# Side-chain swaps in an antibody Fv against a DUF6894 protein

The target was a DUF6894 domain-containing protein from Bradyrhizobium.

Target sequence: MPRYYFDLRDDTGVALDEEGLELASSRAVQAEAAKSVADMARDAIVSAPAAGGRQSMAIDVRDARGPVMQVNFSFAIETFRTPSTSRDH

Starting antibody Fv, numbered sequentially along each chain: VH: EVQLVQSGAEVKKPGESLKISCKGSGYNQRYHWIGWVRQMPGKGLEWMGMILPRNSYTYYSEKFKVQVTISADKSISTAYLQWSSLKASDTAMYYCARGGPHKRRPLKYWGQGTLVTVSS VL: DIVMTQTPLSLSVTPGQPASISCRSSQSLVDSEGRTYLHWYLQKPGQSPQLLIYEVSNRFSGVPDRFSGSGSGTDFTLKISRVEAEDVGVYYCMQSLEIPYTFGQGTKVEIK

A model of the two together, with the target as the first chain:
Amino acid sequence: MPRYYFDLRDDTGVALDEEGLELASSRAVQAEAAKSVADMARDAIVSAPAAGGRQSMAIDVRDARGPVMQVNFSFAIETFRTPSTSRDH
Amino acid sequence: EVQLVQSGAEVKKPGESLKISCKGSGYNQRYHWIGWVRQMPGKGLEWMGMILPRNSYTYYSEKFKVQVTISADKSISTAYLQWSSLKASDTAMYYCARGGPHKRRPLKYWGQGTLVTVSS
Amino acid sequence: DIVMTQTPLSLSVTPGQPASISCRSSQSLVDSEGRTYLHWYLQKPGQSPQLLIYEVSNRFSGVPDRFSGSGSGTDFTLKISRVEAEDVGVYYCMQSLEIPYTFGQGTKVEIK
């Protein structure tokens, strides 16, 4: 099975995937990349305060021969009213 | 070669503050999740939390969330574990360990450990 | 939290004989893509833990082929085909499917 590497890219730079993952189909490669970018987005939301403007991130997929695909994701959070912090669950 | 070098053993009194360090060496160290693991005397391993030094994204085990602060200085490839007020029950060996750039990767490389002794 | 349960907690083995350690998780460690986030570590006496096996069955760099991992879902096994003196220590399984990551209690392996 070919080995694919899923590099993480965001506004702070690129983190190279050292291990990679053996996958048998392009559908499996795309699914793994999509899951990875979703994890990056969740990390950005959970770990940082909400801020204006867009955030962009990507998974750069490569194999032994070079680039294969890139999955891009961007989002923004718009606040219309500050959520209650003391009363609701 | 990937290495994680921790700060030296500490002997402290209850109520004192402490900040211990974990310095990584090797290419791209700041781009990997750095976890902290506690081992109380004679006990097993407990995952405390982790940080991505590149952007200071952090996760904590709820057990440790209010007891310690995890931080990093990416410019010197160093992660930190910090207490504002030590208790005798904080006496343990503390390891840092490097995961991957993605979450859920194994802890591949481990520091030598920092023994923290808190005596009343 | 996912609870990881190891059996046995202690094991005495004659040199050259096989050893087998079981790890059970309180819920499946398989993600939606079929990956299983179960890893094995060895802590030799007086040393830091070291990675042995990742994602069930993959040996980490430099780990002898006498170590093998198997299992699926919630039930996992680490096997040592021929125990050597250098294999003594405490073996831990760990899950990294969800935060907090959790370890088993450990299995102490001794030479008798």

All structures and effects on binding were computed rather than measured.

## Step 1: Heavy-chain His102Phe

Heavy-chain His102, in CDR-H3, hydrogen-bonded to the backbone of target Phe6 and packed against Phe6 and Leu8. With phenylalanine there, predicted binding dropped, and the swap was discarded. The variant could not be placed reliably on the target. Phenylalanine's ring lacks histidine's nitrogens, which suggested that the hydrogen bond mattered.

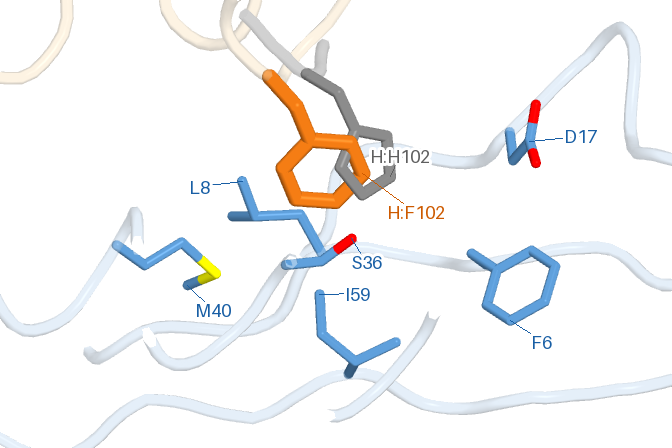
Heavy-chain His102Phe, with the old side chain gray, the new one orange, and target residues including Phe6 and Leu8 blue. Each close-up shows one of several predicted models, with close polar atoms joined by dashes; the text goes by what most predictions agree on, which may be fewer bonds.

## Step 2: Heavy-chain Trp33His and Tyr57Asn

Heavy-chain Trp33 (CDR-H1) grazed target Asp43, while heavy-chain Tyr57 (CDR-H2) lay against the target's helical Asp43, Ala44 and Ser47. Once both were swapped, the antibody was predicted to bind more loosely, and neither swap was kept. No dependable binding geometry emerged. Losing aromatic bulk may have hurt at either site.

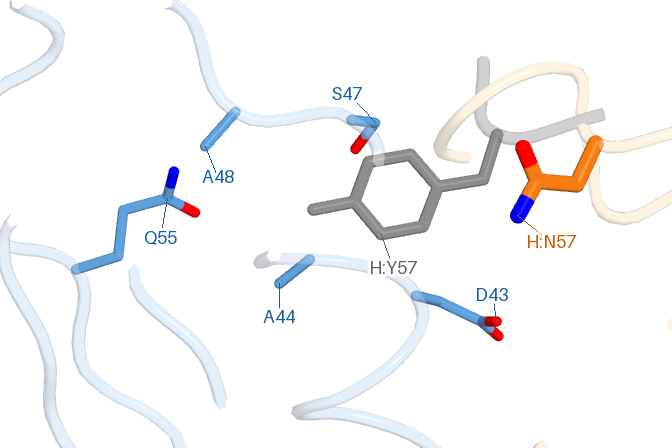
Heavy-chain Tyr57Asn beside target Asp43, Ala44 and Ser47.

## Step 3: Heavy-chain Tyr31Trp

Heavy-chain Tyr31, in CDR-H1, rested on target Ala15. In the calculation, tryptophan appeared neutral, so tyrosine stayed. The larger ring reached target Leu8, Asp10, Gly13 and Val14 as well as Ala15, but covering more surface brought no evident benefit.

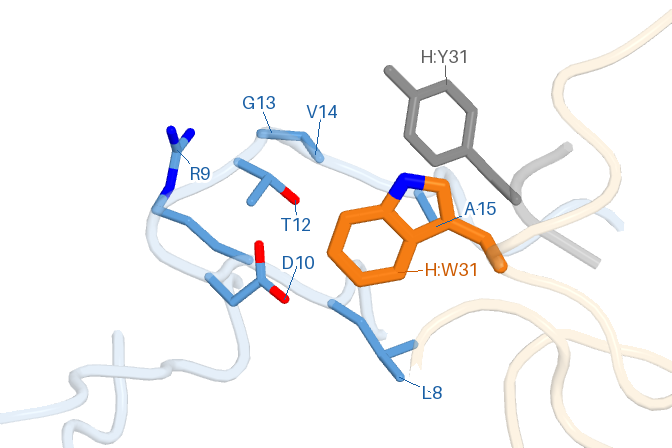
Heavy-chain Tyr31Trp among target Leu8, Asp10, Gly13, Val14 and Ala15.

## Step 4: Heavy-chain Arg104Val

Heavy-chain Arg104, in CDR-H3, formed a salt bridge with target Asp39. Given valine, modelled binding fell, and arginine was retained. Valine only brushed target Lys35. Being short and uncharged, it could not replace the ion pair, a plausible cost in this design.

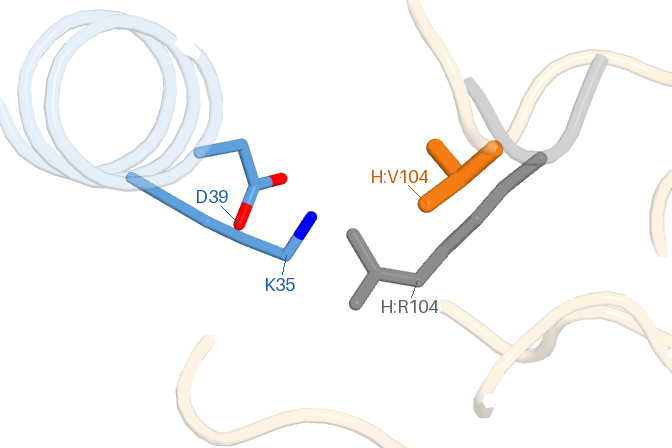
Heavy-chain Arg104Val near target Lys35 and Asp39.

## Step 5: Heavy-chain Thr58Val

Heavy-chain Thr58, in CDR-H2, made glancing contact with target Ser47. With valine in place, the antibody was expected to bind as before, and the swap was set aside. Valine had no lasting target contact, and heavy-chain Lys103 stopped packing on target Asp39. The threonine hydroxyl probably contributed little.

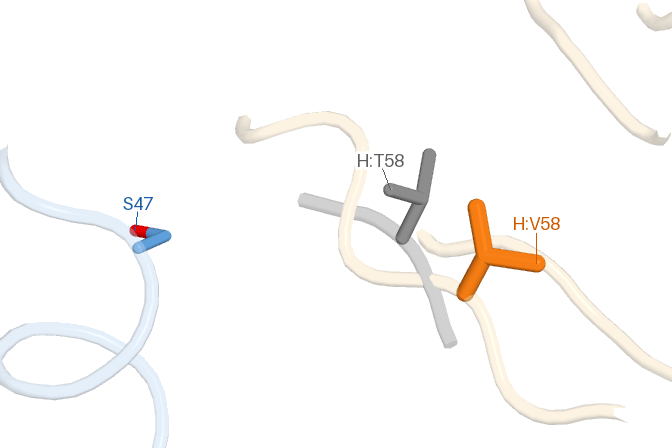
Heavy-chain Thr58Val beside target Ser47.

## Step 6: Heavy-chain Pro101Ile

Heavy-chain Pro101, in CDR-H3, packed against target Leu8. In the prediction, isoleucine appeared to boost binding, giving a new best design so far.

Isoleucine touched target Ala15 and Asp17 as well as Leu8, and its branched hydrocarbon probably fitted this largely nonpolar patch better. The gain came even though heavy-chain Lys103 lost its packing on target Asp43 and heavy-chain Arg104 lost its bridge to target Asp39, so that bridge was apparently dispensable here.

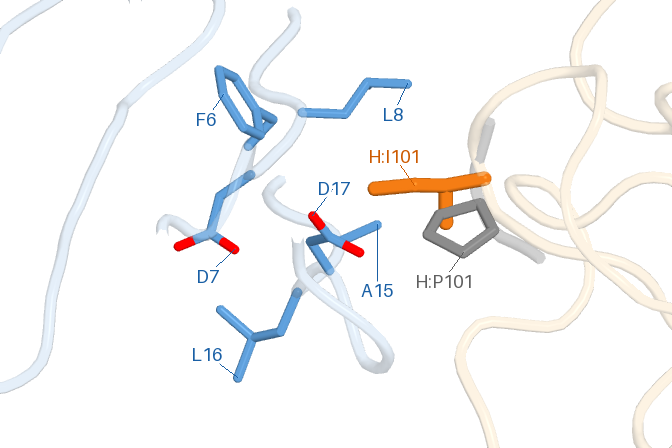
Heavy-chain Pro101Ile against target Leu8, Ala15 and Asp17.

## Step 7: Heavy-chain Tyr57His and light-chain Glu33Trp

Heavy-chain Tyr57 now hydrogen-bonded to target Arg42 and packed on Asp43 and Val46. Light-chain Glu33, in CDR-L1, skimmed target Ala28, Ala31 and Lys35. Predicted binding stayed level with both swaps, and neither was carried forward.

Histidine hydrogen-bonded to target Asp43, and tryptophan lay on target Arg27, Ala28 and Ala31. Other contacts formed and broke nearby, so the swaps may have been individually neutral or may have offset each other.

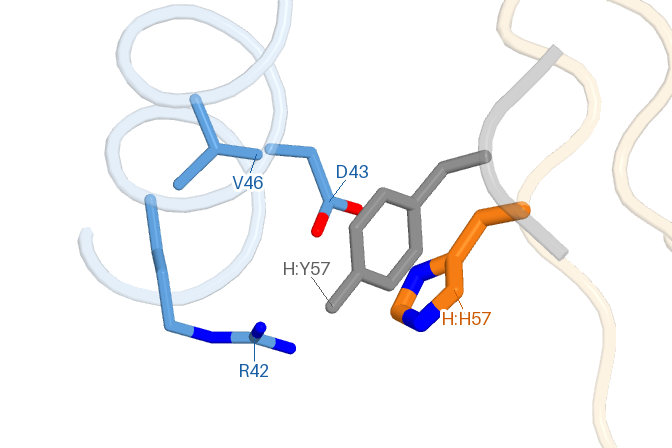
Heavy-chain Tyr57His beside target Arg42, Asp43 and Val46.

## Step 8: Heavy-chain Tyr57Glu

Heavy-chain Tyr57, still contacting target Arg42, Asp43 and Val46, was changed to glutamate. The resulting antibody was predicted to bind more loosely and was discarded.

Glutamate found no stable partner, the antibody shifted, and heavy-chain Arg54 moved its salt bridge from target Asp10 to Asp43. Heavy-chain His102 also lost its packing on target Phe6. Repulsion between the new carboxylate and Asp43 was a likely cause.

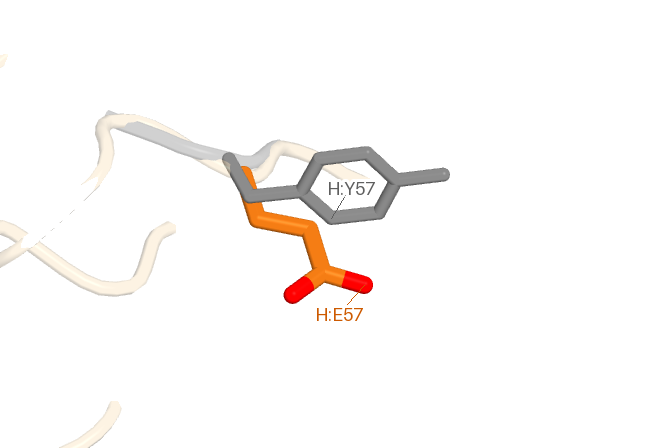
Heavy-chain Tyr57Glu, with the previous antibody superimposed on the new pose and no target residue close enough to draw.

## Step 9: Heavy-chain Lys108Glu

Heavy-chain Lys108, in CDR-H3, formed salt bridges with target Glu18 and Glu19 and packed on the latter. Reversing its charge appeared neutral in the calculation, and lysine stayed. Glutamate lost both bridges and sat near the like charge of Glu19. That would ordinarily be unfavorable, so the contacts did not explain the result.

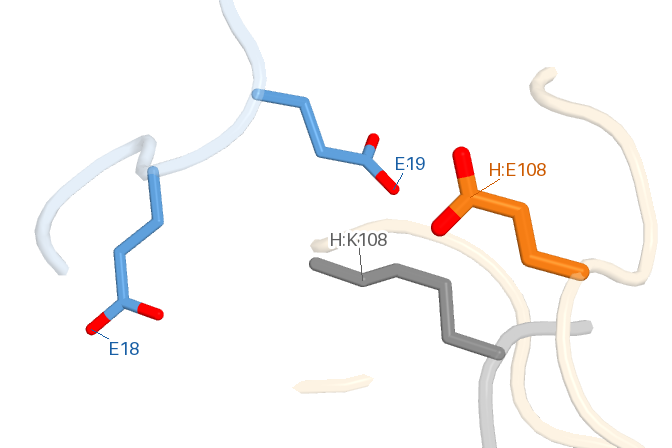
Heavy-chain Lys108Glu near target Glu18 and Glu19.

## Step 10: Light-chain Arg35Asn and Ser96Thr

Light-chain Arg35 (CDR-L1) rested on target Leu21, whereas light-chain Ser96 (CDR-L3) had no persistent target contact. With the two swaps, computed binding rose, and both entered the best design so far.

Asparagine still touched Leu21, and threonine made no steady contact. Target Lys35 gained a hydrogen bond from light-chain Ser32 and a salt bridge from light-chain Glu33, while heavy-chain Pro106 met target Glu19. The benefit may therefore have come through neighboring residues, though neither swap could be credited alone.

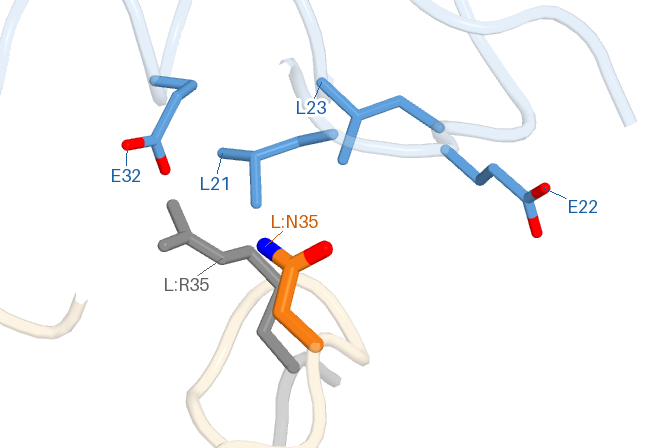
Light-chain Arg35Asn near target Leu21, Leu23 and Glu32.

## Step 11: Heavy-chain Ile101Met and light-chain Glu33Asp

Heavy-chain Ile101 packed on target Ala15 and Asp17, and light-chain Glu33 lay against target Lys35 in a salt bridge. Once both were swapped, the antibody was predicted to bind far more loosely, and the pair was rejected.

Methionine added contacts with target Leu8 and Leu16, but heavy-chain Tyr31 lost hydrogen bonds to target Asp10, Thr12 and the Gly13 backbone. Aspartate kept the salt bridge while sitting close to target Glu32. Disturbance of Tyr31 and charge repulsion may both have contributed.

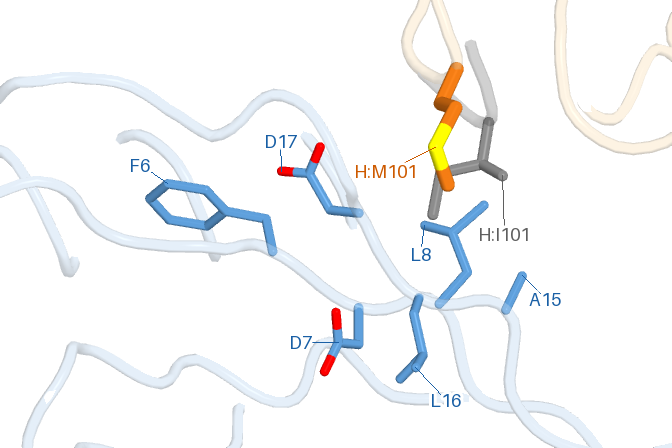
Heavy-chain Ile101Met against target Leu8, Ala15, Leu16 and Asp17.

## Step 12: Heavy-chain Ile101Leu

Heavy-chain Ile101, resting on target Ala15 and Asp17, was replaced by its isomer leucine. As modelled, this appeared to compromise binding, so isoleucine remained. Leucine kept both contacts and added target Leu8 and Leu16. Because the two side chains were alike in size and hydrophobicity, isoleucine's branching next to the backbone probably gave the better fit.

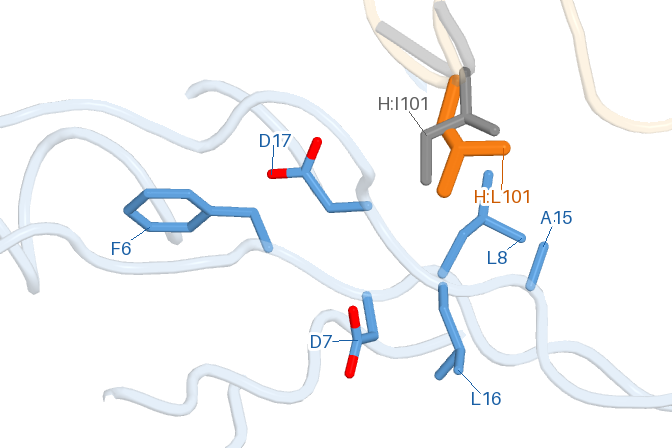
Heavy-chain Ile101Leu beside target Leu8, Ala15, Leu16 and Asp17.

## Step 13: Heavy-chain Tyr57Ala

In the best design so far, heavy-chain Tyr57 packed only on target Asp43. Given alanine, predicted binding rose, and the swap was carried forward.

Alanine preserved that contact. Heavy-chain Tyr59 now packed against and hydrogen-bonded to Asp43, and heavy-chain Ile101 reached target Asp7. Removing the ring without adding a charge may have let Tyr59 settle against the helix.

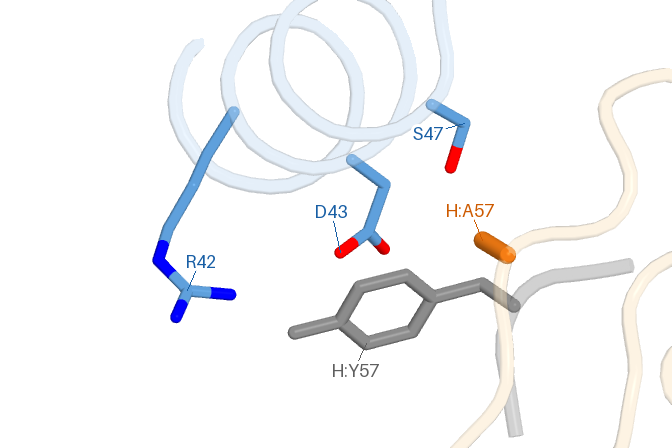
Heavy-chain Tyr57Ala beside target Arg42, Asp43 and Ser47.

## Step 14: Heavy-chain Tyr31Thr

Heavy-chain Tyr31 lay across target Leu8, Asp10 and Ala15 and hydrogen-bonded to Asp10 and Thr12. Once threonine replaced it, the antibody was expected to bind more loosely, so tyrosine was kept. Only the Ala15 contact survived. Threonine also carried a hydroxyl but was probably too short to reach the same partners.

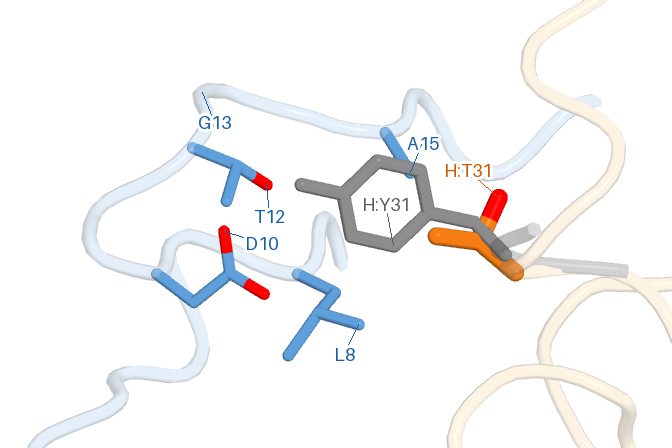
Heavy-chain Tyr31Thr among target Leu8, Asp10, Thr12 and Ala15.

## Step 15: Heavy-chain Gln29Phe

Heavy-chain Gln29, in CDR-H1, had no consistent target contact. Phenylalanine appeared neutral in the prediction and was not adopted. It too stayed off the target, which likely explained the result. Heavy-chain Arg104 no longer sat near the like charge of target Lys35, without evident benefit.

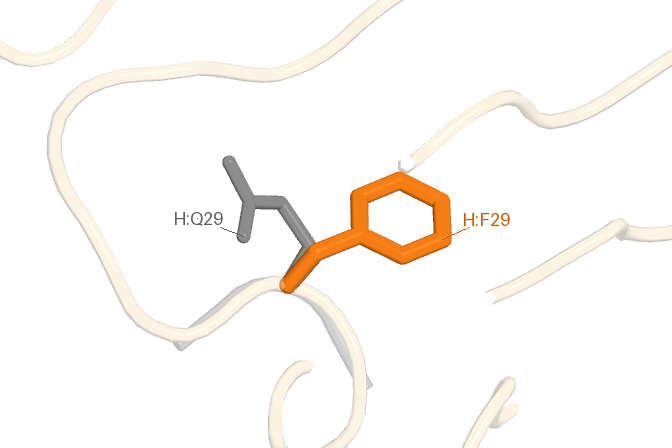
Heavy-chain Gln29Phe, with no target residue near enough to draw.

## Step 16: Heavy-chain Ala57Arg and Ile101Pro

Heavy-chain Ala57 touched target Asp43, and heavy-chain Ile101 packed on target Asp7, Ala15 and Asp17. With arginine introduced and proline restored, computed binding dropped sharply, and both swaps were discarded.

Arginine bridged to Asp43 but approached the positive target Arg42, while proline touched target Leu8 and Asp17. The antibody shifted, and heavy-chain Tyr59 lost its hold on Asp43. Undoing two favorable swaps probably accounted for the loss, although their shares could not be separated.

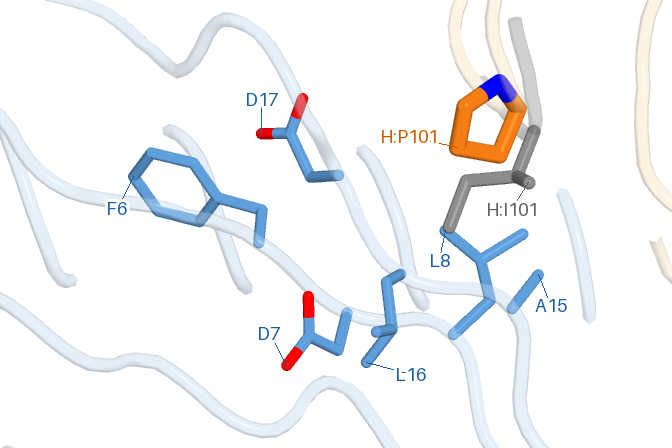
Heavy-chain Ile101Pro near target Asp7, Leu8, Ala15 and Asp17.

## The final design and the target's preferences

The best design overall combined heavy-chain Tyr57Ala and Pro101Ile with light-chain Arg35Asn and Ser96Thr. It was predicted to bind far better than the starting antibody, with a confidently modelled interface.

Final sequence: VH: EVQLVQSGAEVKKPGESLKISCKGSGYNQRYHWIGWVRQMPGKGLEWMGMILPRNSATYYSEKFKVQVTISADKSISTAYLQWSSLKASDTAMYYCARGGIHKRRPLKYWGQGTLVTVSS VL: DIVMTQTPLSLSVTPGQPASISCRSSQSLVDSEGNTYLHWYLQKPGQSPQLLIYEVSNRFSGVPDRFSGSGSGTDFTLKISRVEAEDVGVYYCMQTLEIPYTFGQGTKVEIK

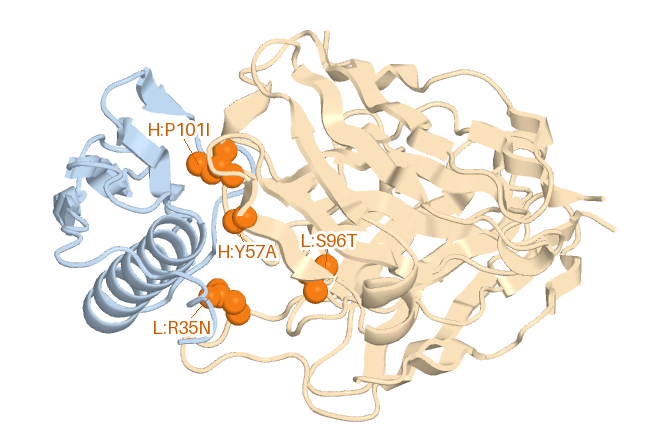
The whole final complex, with the target pale blue, the antibody pale orange, and side chains that differ from the start as orange spheres.

Along the target's strands, the predictions favored three heavy-chain residues: isoleucine at 101 against target Ala15, histidine at 102 bonding to the target Phe6 backbone, and a large aromatic at 31, where tyrosine reached target Asp10 and Thr12. At the helix, they favored a small heavy-chain Ala57, with neighboring Tyr59 engaging target Asp43. Light-chain Asn35 and Thr96 were supported only as a pair.

Heavy-chain Arg98, Lys103, Arg105 and Lys108 paired with the target's acidic residues, and light-chain Asp31 and Glu33 with target Lys35. Salt bridges were an uncertain guide, however, since heavy-chain Lys108 tolerated charge reversal.

On the heavy chain, the predictions argued against glutamate at 57, threonine at 31, leucine or proline at 101, phenylalanine at 102 and valine at 104. Overall, they favored a suitable shape and well-placed hydrogen bonds over simply touching more of the target.